The target is a bacterial adenylyl-sulfate kinase.

Target sequence: MAAARGFTLWFTGLSGAGKSTLASRVSAELVERGLLVEQLDGDVVRTHLSKGLGFSKEDRDANIERIGWVASRLTRAGAAVVVSAISPFAEARGRARAMVSEHGTFVEIHVATPLETCVERDVKGLYKRALAGEIADFTGVSSPYEEPEQPELRLDTSGMTPEESTARVLARLAELSLLPAPPSP

Starting nanobody, numbered sequentially along the chain: QVQLQESGGGLVQAGGSLRLSCAASGRGGEILNMAWFRQTPGKEREFVAAIIWRYNVALYADSVKGRLTISRGNAKNTVSLQMNVLKPDDTAVYYCAAFIFSGGISTRYWGQGTQVTVSS

Backbone model:
Amino acid sequence: MAAARGFTLWFTGLSGAGKSTLASRVSAELVERGLLVEQLDGDVVRTHLSKGLGFSKEDRDANIERIGWVASRLTRAGAAVVVSAISPFAEARGRARAMVSEHGTFVEIHVATPLETCVERDVKGLYKRALAGEIADFTGVSSPYEEPEQPELRLDTSGMTPEESTARVLARLAELSLLPAPPSP
Amino acid sequence: QVQLQESGGGLVQAGGSLRLSCAASGRGGEILNMAWFRQTPGKEREFVAAIIWRYNVALYADSVKGRLTISRGNAKNTVSLQMNVLKPDDTAVYYCAAFIFSGGISTRYWGQGTQVTVSS
């Protein structure tokens, strides 16, 4: 009577790379396939779980460790957990992977949209404001981003429609035997 | 301690050119970006241009786009600002800045500034 094992799909990348859009679209597809989906968005987590944490390395690592722990519990319970967070430091992502992997599959998606494209997409001017000093500890500008060394999928969304990007993630999940067949009519 | 040393300032006629240079030295961590700011008397320092170090991506203030070019210099940990078609409005003290990441902390460092004066 073992419960079906869950998995965690973890989107990491720079601000403006497309993580949240891709996470939401993939989540909708997984729900349509009958999975219990739980989204953990980094900004939402900071509103509820991680009040008072800033954007220093120490605070970012603490936040990622909290998300990783919650994801591990939901994975153990059989959920498809969808995380979208910059998660810039490799060691903290590694600890999250370790926690989840005790209970199910960890799938790291590096949304590797080049910085130049993220800057071009930046209609709110966040990158310019960060360079001017109006935004502290901005990843890629005044705080580092450590790229995943061996993510399960590396995806550059420049030149892709949202539909194409979503299809690539779903194809990777199918390769890993994590994607159920579409529901019958 | 990181130190930033600017050079290349001076007096130039309108329409002329100058090249500013800045070198970072001393104990430090990873350079995240190097930038130029400028300040005229009675105003706050304003952002001019920056280069994001890891990606070699340049960003510019709208007011200087197309006339000023930031690039990494030939020497290690050096940035330069090529300033063309200079106007009297470009007269300011130009400050080099750098964000350095070390020990989990990002710190901004400033140079002493170099005067650029553009005469009519």

All structures and binding effects described here come from computation, and none has been measured.

The first variant puts tyrosine in place of the nanobody's Leu32, in CDR1, and glycine in place of Ser102, in CDR3. It is predicted to boost binding. Leucine rests against the target's loop at Ser142, Ser143 and Pro144. The larger tyrosine also reaches Gly140 and Val141 and hydrogen-bonds to the backbone of Ser143. Position 102 has no lasting contact with either residue in place, but nearby Gly104 gains a backbone hydrogen bond to the target's Lys57, perhaps because the added glycine lets CDR3 settle differently. The gain cannot be assigned to either substitution alone, and both enter the working design.

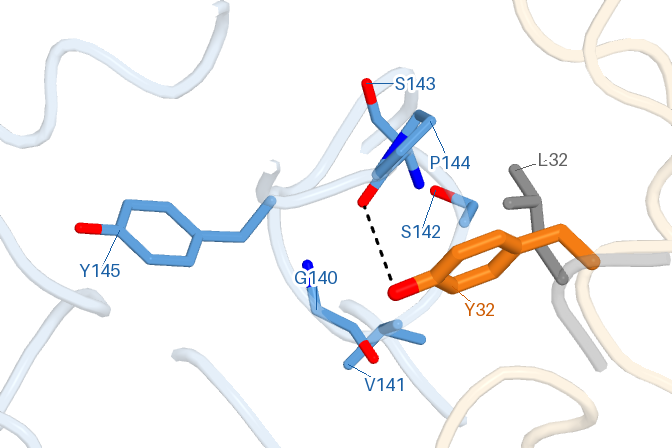
Tyrosine in place of Leu32 beside target residues Gly140 to Tyr145, with the old side chain gray, the new one orange and the target blue. Only one of the repeated predictions is pictured each time, with dashes for its possible hydrogen bonds; some don't hold up in repeat predictions, and the text doesn't count them.

Leucine in place of Tyr32, with serine in place of Val57 in CDR2, is expected to reduce affinity. Position 32 gives up its extra reach and its hydrogen bond. Serine trades valine's packing against the target's helical Glu116 for a hydrogen bond to it. Such a bond may be worth little where water competes for both partners, though the paired change leaves the cause open. The working design stays as it is.

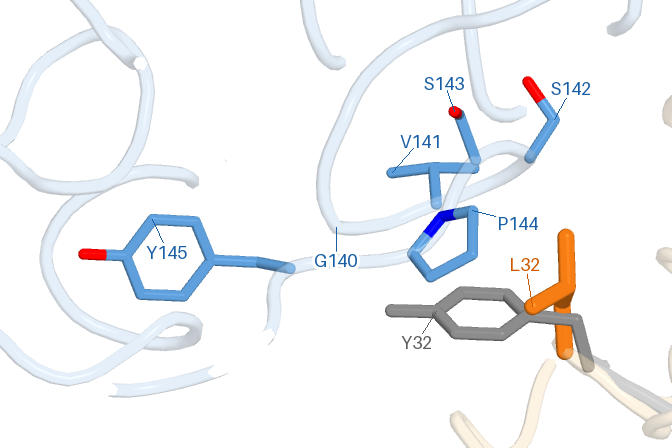
Leucine in place of Tyr32, shown with target residues Gly140 to Tyr145.

When leucine in place of Tyr32 comes with tryptophan in place of Phe101, in CDR3, predicted binding is about unchanged. Tryptophan keeps phenylalanine's contacts with the target's Phe89, Ser143 and Pro144 and adds Lys57. Leucine again covers less of the target loop, while the nanobody's Asn33, Phe47 and Ala50 gain packing around the target's Leu131 and Ala132. A larger aromatic ring thus seems tolerated at 101, at least in this pairing. Neither substitution is kept.

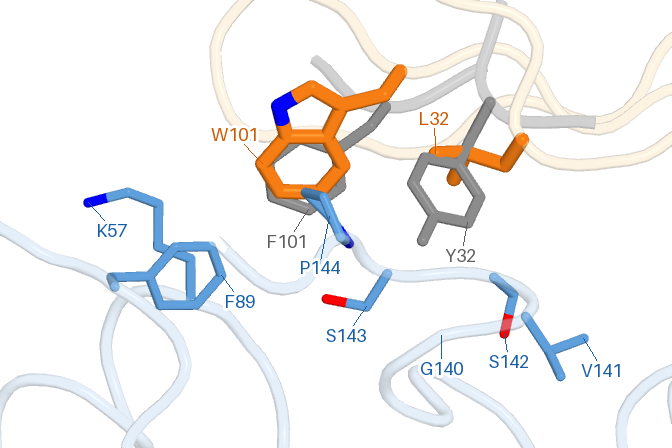
Leucine in place of Tyr32 and tryptophan in place of Phe101, with the target's Lys57, Phe89 and Gly140 to Pro144.

A variant with tyrosine in place of Leu59, in CDR2, and asparagine in place of Ile105, in CDR3, is expected to be a much weaker binder. Tyrosine meets the same helical target residues as leucine, Val119 and Leu131. Asparagine only grazes the target's Ser56 and Asp137, whereas isoleucine lies against Ser56. The lost nonpolar packing or an awkward fit of the ring could be responsible, and both substitutions are dropped.

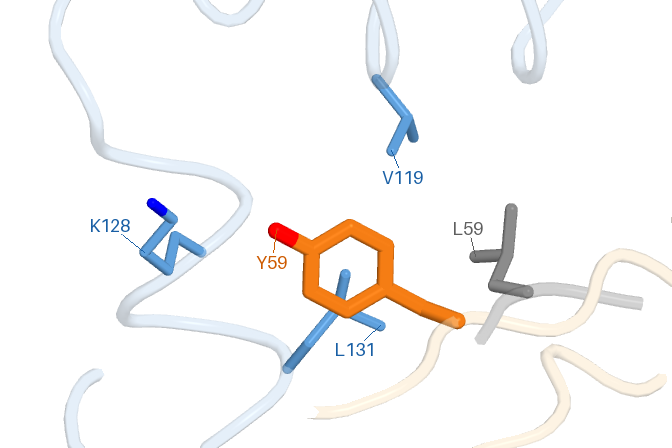
Tyrosine in place of Leu59, near the target's Val119, Lys128 and Leu131.

With leucine in place of Asn33, in CDR1, and valine in place of Ile52, in CDR2, the nanobody is far less likely to bind, by the model. No reliable complex emerges, so only the old contacts offer clues. Asn33 hydrogen-bonds to the backbone of the target's Val141, which a leucine side chain cannot do. Ile52 lies against the target's Leu115 and Val141, and valine is a carbon shorter. The variant is set aside.

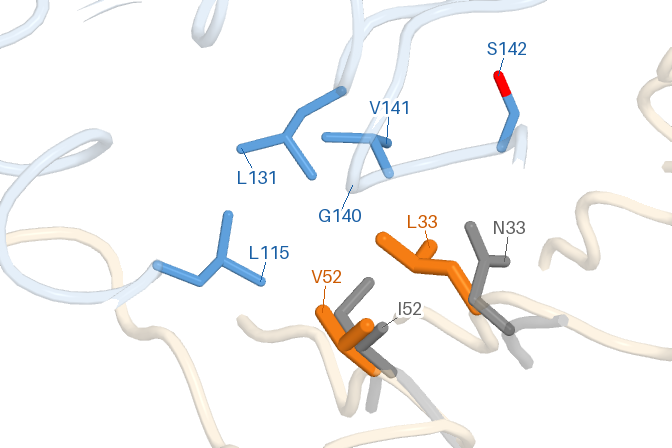
Leucine in place of Asn33 and valine in place of Ile52, with the target's Leu115, Leu131 and Gly140 to Ser142.

Methionine in place of Phe101, on its own, is predicted to diminish binding sharply. The model cannot place this variant on the target with confidence. Phenylalanine sits against the target's Phe89, Ser143 and Pro144, where a flat ring can meet both an aromatic side chain and a proline. Methionine is also hydrophobic, but it is flexible and lacks that broad face. Given the tolerance of tryptophan, the site appears to call for a ring, and Phe101 stays.

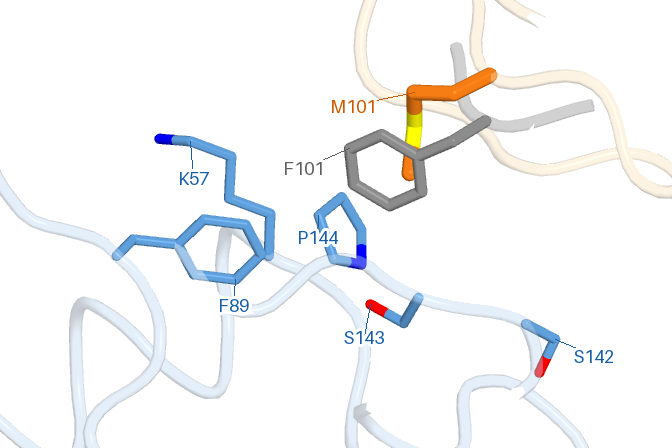
Methionine in place of Phe101, laid onto the earlier design's pose beside the target's Lys57, Phe89 and Ser142 to Pro144.

Pairing leucine in place of Ile52 with methionine in place of Phe101 is expected to reduce affinity greatly. The binding geometry is again uncertain. Leucine branches differently from isoleucine and might fit the target's Leu115 and Val141 less well, but methionine alone already produces a loss of this kind, so little can be learned about position 52. Neither change is adopted.

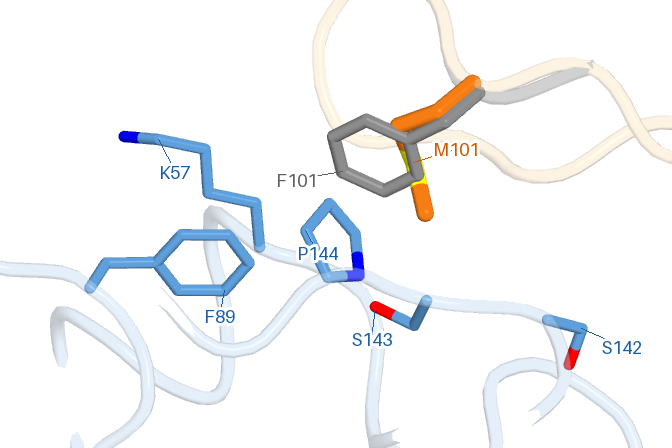
Methionine in place of Phe101, overlaid on the earlier design's pose with the target's Lys57, Phe89 and Ser142 to Pro144.

Two adjacent CDR3 substitutions, phenylalanine in place of Ile105 and threonine in place of Ser106, give what is expected to be a far weaker binder. Threonine preserves serine's hydrogen bonds to the target's Asp137 and adds one to the backbone of Ser142. Phenylalanine, however, only brushes the target's Ser56, and the nanobody's Ile52 loses touch with the target's Leu115. The added bulk may shift the interface by more than one hydrogen bond can repay. The working design is unchanged.

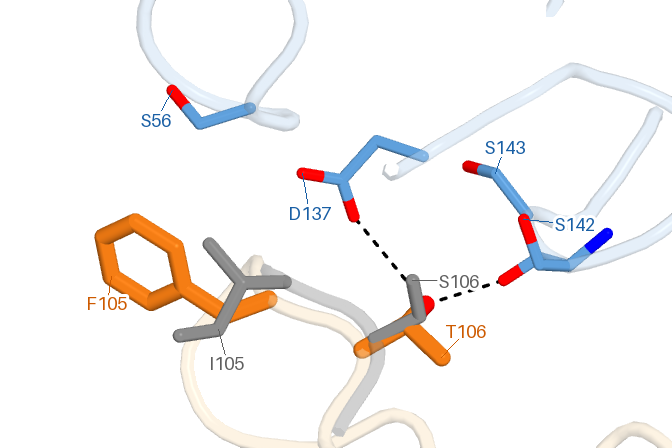
Phenylalanine in place of Ile105 and threonine in place of Ser106, with the target's Ser56, Asp137, Ser142 and Ser143.

Aspartate in place of Phe99, in CDR3, is expected to enhance affinity. Both side chains lie against the target's Ser142, and no new hydrogen bond or salt bridge appears, so the contacts do not explain the gain. A small polar group may simply suit the neighborhood of a serine better than a large hydrophobic ring does. Asp99 joins the working design.

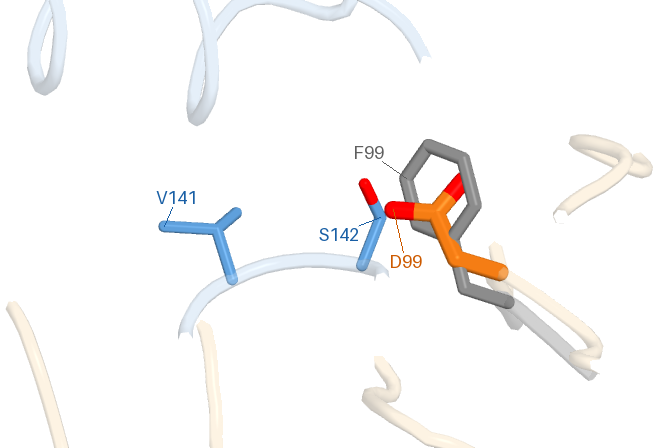
Aspartate in place of Phe99, next to the target's Val141 and Ser142.

Leucine in place of Asn33, together with serine in place of Ile52, is predicted to diminish binding. Leucine makes nonpolar contact with the target's Leu131 and Val141 but forfeits asparagine's hydrogen bond to the Val141 backbone. Serine hardly reaches the target's Leu115, which isoleucine covers. The new packing apparently fails to make up for these losses, and the pair is discarded.

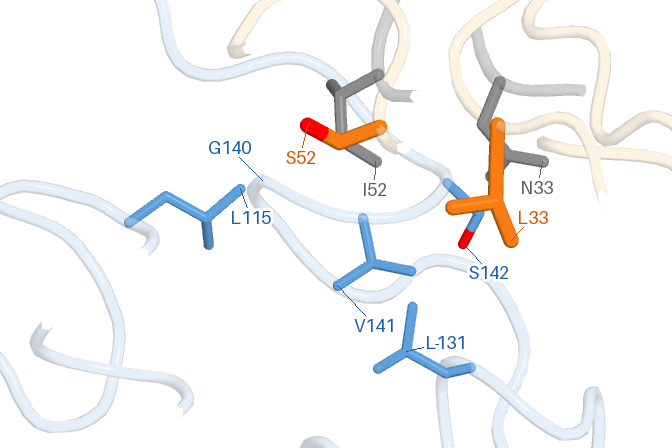
Leucine in place of Asn33 and serine in place of Ile52, among the target's Leu115, Leu131 and Gly140 to Ser142.

By the model, a variant with proline in place of Ala50 and phenylalanine in place of Tyr55, both in CDR2, is much less likely to bind. Each new residue makes closer contact than the old one, proline with the target's Leu131 and phenylalanine with Leu115. Elsewhere, though, Asn33 loses its bond to the target's Val141, and Phe101 parts from the target's Phe89. Proline restricts the backbone and removes an amide hydrogen, so it may distort the strand supporting CDR2. Neither substitution is retained.

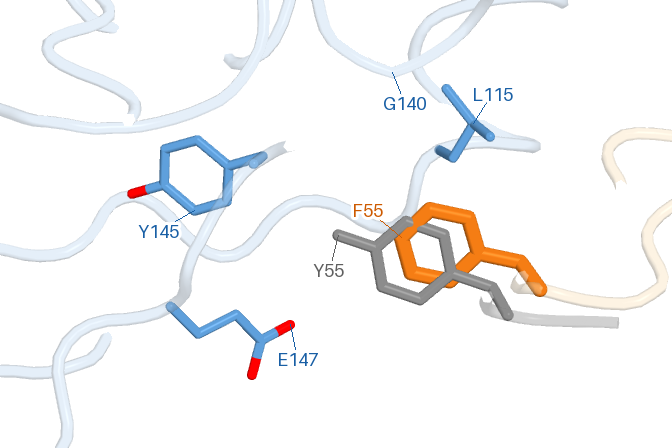
Phenylalanine in place of Tyr55, with the target's Leu115, Gly140, Tyr145 and Glu147.

Phenylalanine in place of Ala50, combined with serine in place of Gly104 in CDR3, is expected to reduce affinity substantially. The ring presses on the target's Leu131 and Val141, where alanine only skims Leu131. Serine keeps the backbone bond to the target's Lys57 and adds a hydrogen bond to Glu58. Meanwhile the nanobody's Leu59 shifts off Leu131 toward the target's Leu115 and Glu116, suggesting that the ring crowds an already occupied patch. The variant is not carried forward.

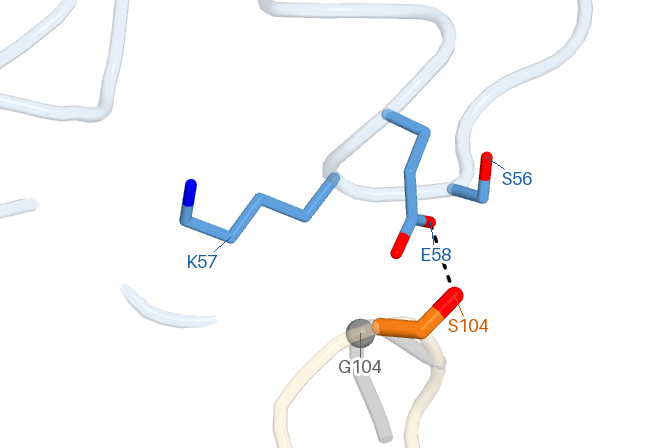
Serine in place of Gly104, beside the target's Ser56, Lys57 and Glu58.

A single CDR3 substitution, threonine in place of Arg108, is predicted to diminish binding severely. The variant has no dependable modelled position on the target. Arginine makes only glancing contact with the target's Ala130 to Gly133, at the end of a helix, so the contacts do not account for so large a loss. Its positive charge may suit the exposed carbonyls there, or it may help hold CDR3 in shape. Arg108 remains.

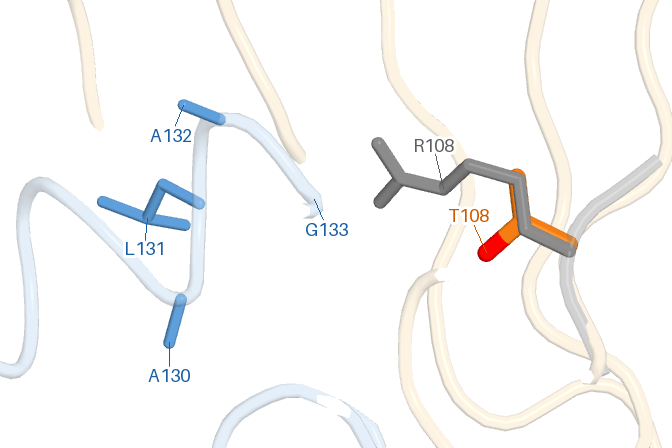
Threonine in place of Arg108, laid onto the earlier design's pose near target residues Ala130 to Gly133.

Methionine in place of Ile52 is expected to make a far weaker binder. Yet it touches more of the target, reaching Val119 and Leu131 as well as Leu115. The contacts alone do not explain this result, but isoleucine's compact, branched shape may fit without strain and steady CDR2 in a way that a flexible chain cannot. The working design keeps Ile52.

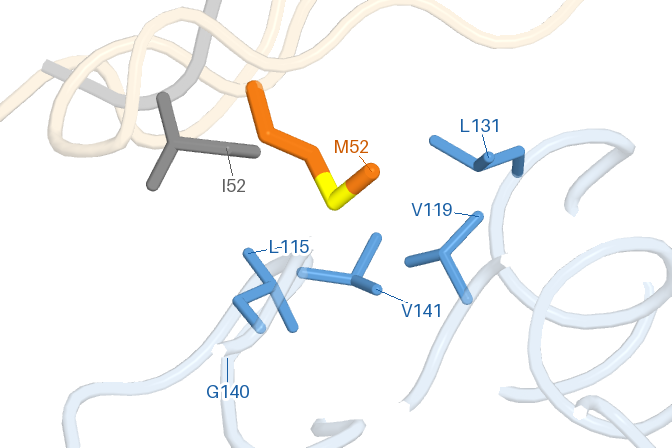
Methionine in place of Ile52, with the target's Leu115, Val119, Leu131, Gly140 and Val141.

With leucine in place of Tyr32 and lysine in place of Arg54, in CDR2, the nanobody is more likely to bind, by the model. Arginine only skirts the target's Pro144 to Glu146, whereas lysine hydrogen-bonds to the backbone of Tyr145 and forms a salt bridge with Glu147. Leucine covers less of the target loop than tyrosine, but Asn33, Phe47 and Ala50 again close in on the target's Leu131 and Ala132. Leucine brought no net gain in its earlier pairings, so lysine is the likelier contributor, although it is not tested alone. Both enter the working design.

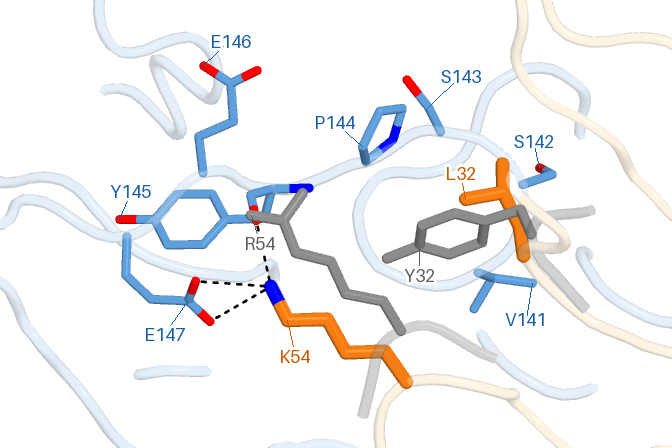
Leucine in place of Tyr32 and lysine in place of Arg54, along target residues Val141 to Glu147.

Leucine in place of Gly104 leaves predicted affinity essentially the same. The hydrogen bond to the target's Lys57 runs from backbone to backbone and survives, while the new side chain finds no partner. This tolerance also hints that Phe50 was the costlier half of the earlier pairing with Ser104. Glycine is retained.

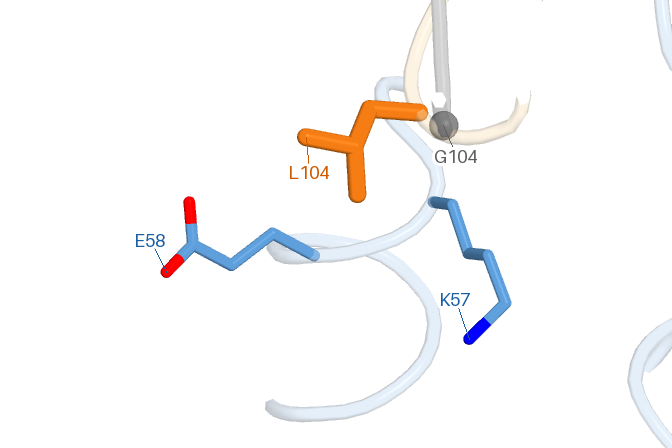
Leucine in place of Gly104, near the target's Lys57 and Glu58.

Phenylalanine in place of Tyr55, this time alone, is expected to reduce affinity. Both rings rest on the target's Leu115, and tyrosine shows no hydrogen bond to the target, so the contacts leave the loss unexplained. The hydroxyl may be useful at a partly exposed edge of the interface. Tyr55 stays.

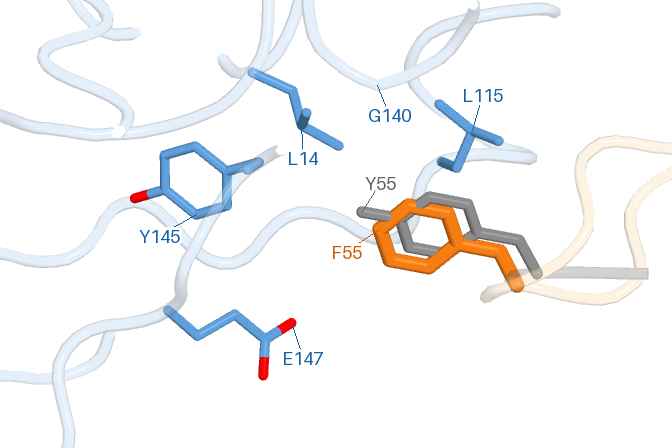
Phenylalanine in place of Tyr55, with the target's Leu14, Leu115, Gly140, Tyr145 and Glu147.

Isoleucine in place of Phe101, along with tyrosine in place of Ser106, is predicted to diminish binding greatly. Isoleucine holds none of the ring's contacts with the target's Lys57, Phe89 and Pro144. Tyrosine leans on the target's Ser142 but lacks serine's hydrogen bond to that backbone. Leu32 and Lys54 also lose part of their hold on the same target loop. The result agrees with a need for a ring at 101, though either substitution could contribute, and neither is kept.

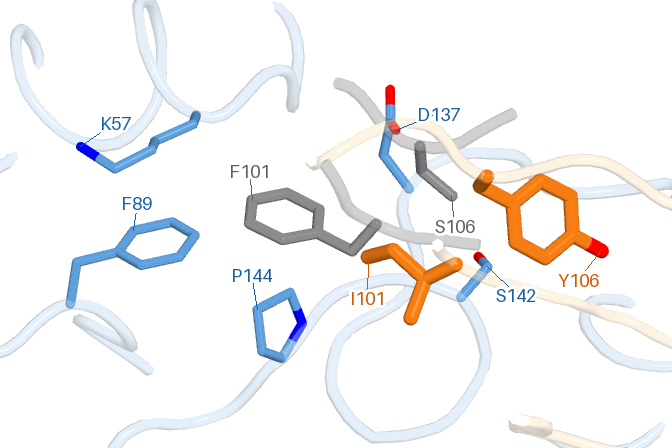
Isoleucine in place of Phe101 and tyrosine in place of Ser106, with the target's Lys57, Phe89, Asp137, Ser142 and Pro144.

The best design overall is the working design that gained Lys54. It differs from the start by Lys54, Asp99 and Gly102, with position 32 back to leucine. It is expected to be a much stronger binder than the starting nanobody, and its interface is modelled with confidence.

Final sequence: QVQLQESGGGLVQAGGSLRLSCAASGRGGEILNMAWFRQTPGKEREFVAAIIWKYNVALYADSVKGRLTISRGNAKNTVSLQMNVLKPDDTAVYYCAADIFGGGISTRYWGQGTQVTVSS

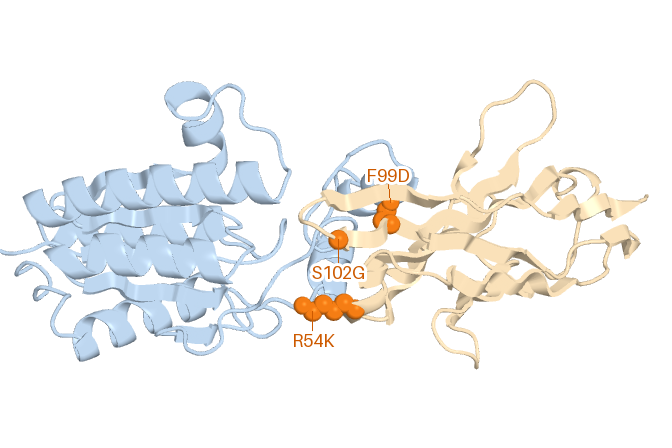
The final complex, with the target pale blue, the nanobody pale orange and the side chains that differ from the start as orange spheres.

The predictions favor a binder that covers the target's helical patch of Leu115, Val119, Leu131 and Ala132 with well-fitted, largely nonpolar side chains. Here these are Ile52, Tyr55, Val57, Leu59, a small Ala50 and the framework's Phe37 and Phe47. At the edges, the framework's Asp62 pairs with the target's Lys128, and Arg108 bonds to the backbone of the target's Leu131. Along the target loop from Val141 to Glu147, the predictions favor polar partners: Asn33 and Ser106 for backbone hydrogen bonds, Asp99 beside Ser142, and Lys54 for Tyr145 and Glu147. Position 101 appears to need an aromatic ring against the target's Phe89 and Pro144, while position 32 accepts leucine or tyrosine and position 104 accepts glycine or leucine.

The clearest things to avoid, by the model, are methionine at 52 or 101, threonine at 108 and loss of the Tyr55 hydroxyl. Proline or a large ring at 50, and replacement of Asn33 or Ile105, also look unfavorable, though only paired substitutions support this. Added contact alone is a poor guide on this target, since several variants that gain contacts are predicted to bind more weakly.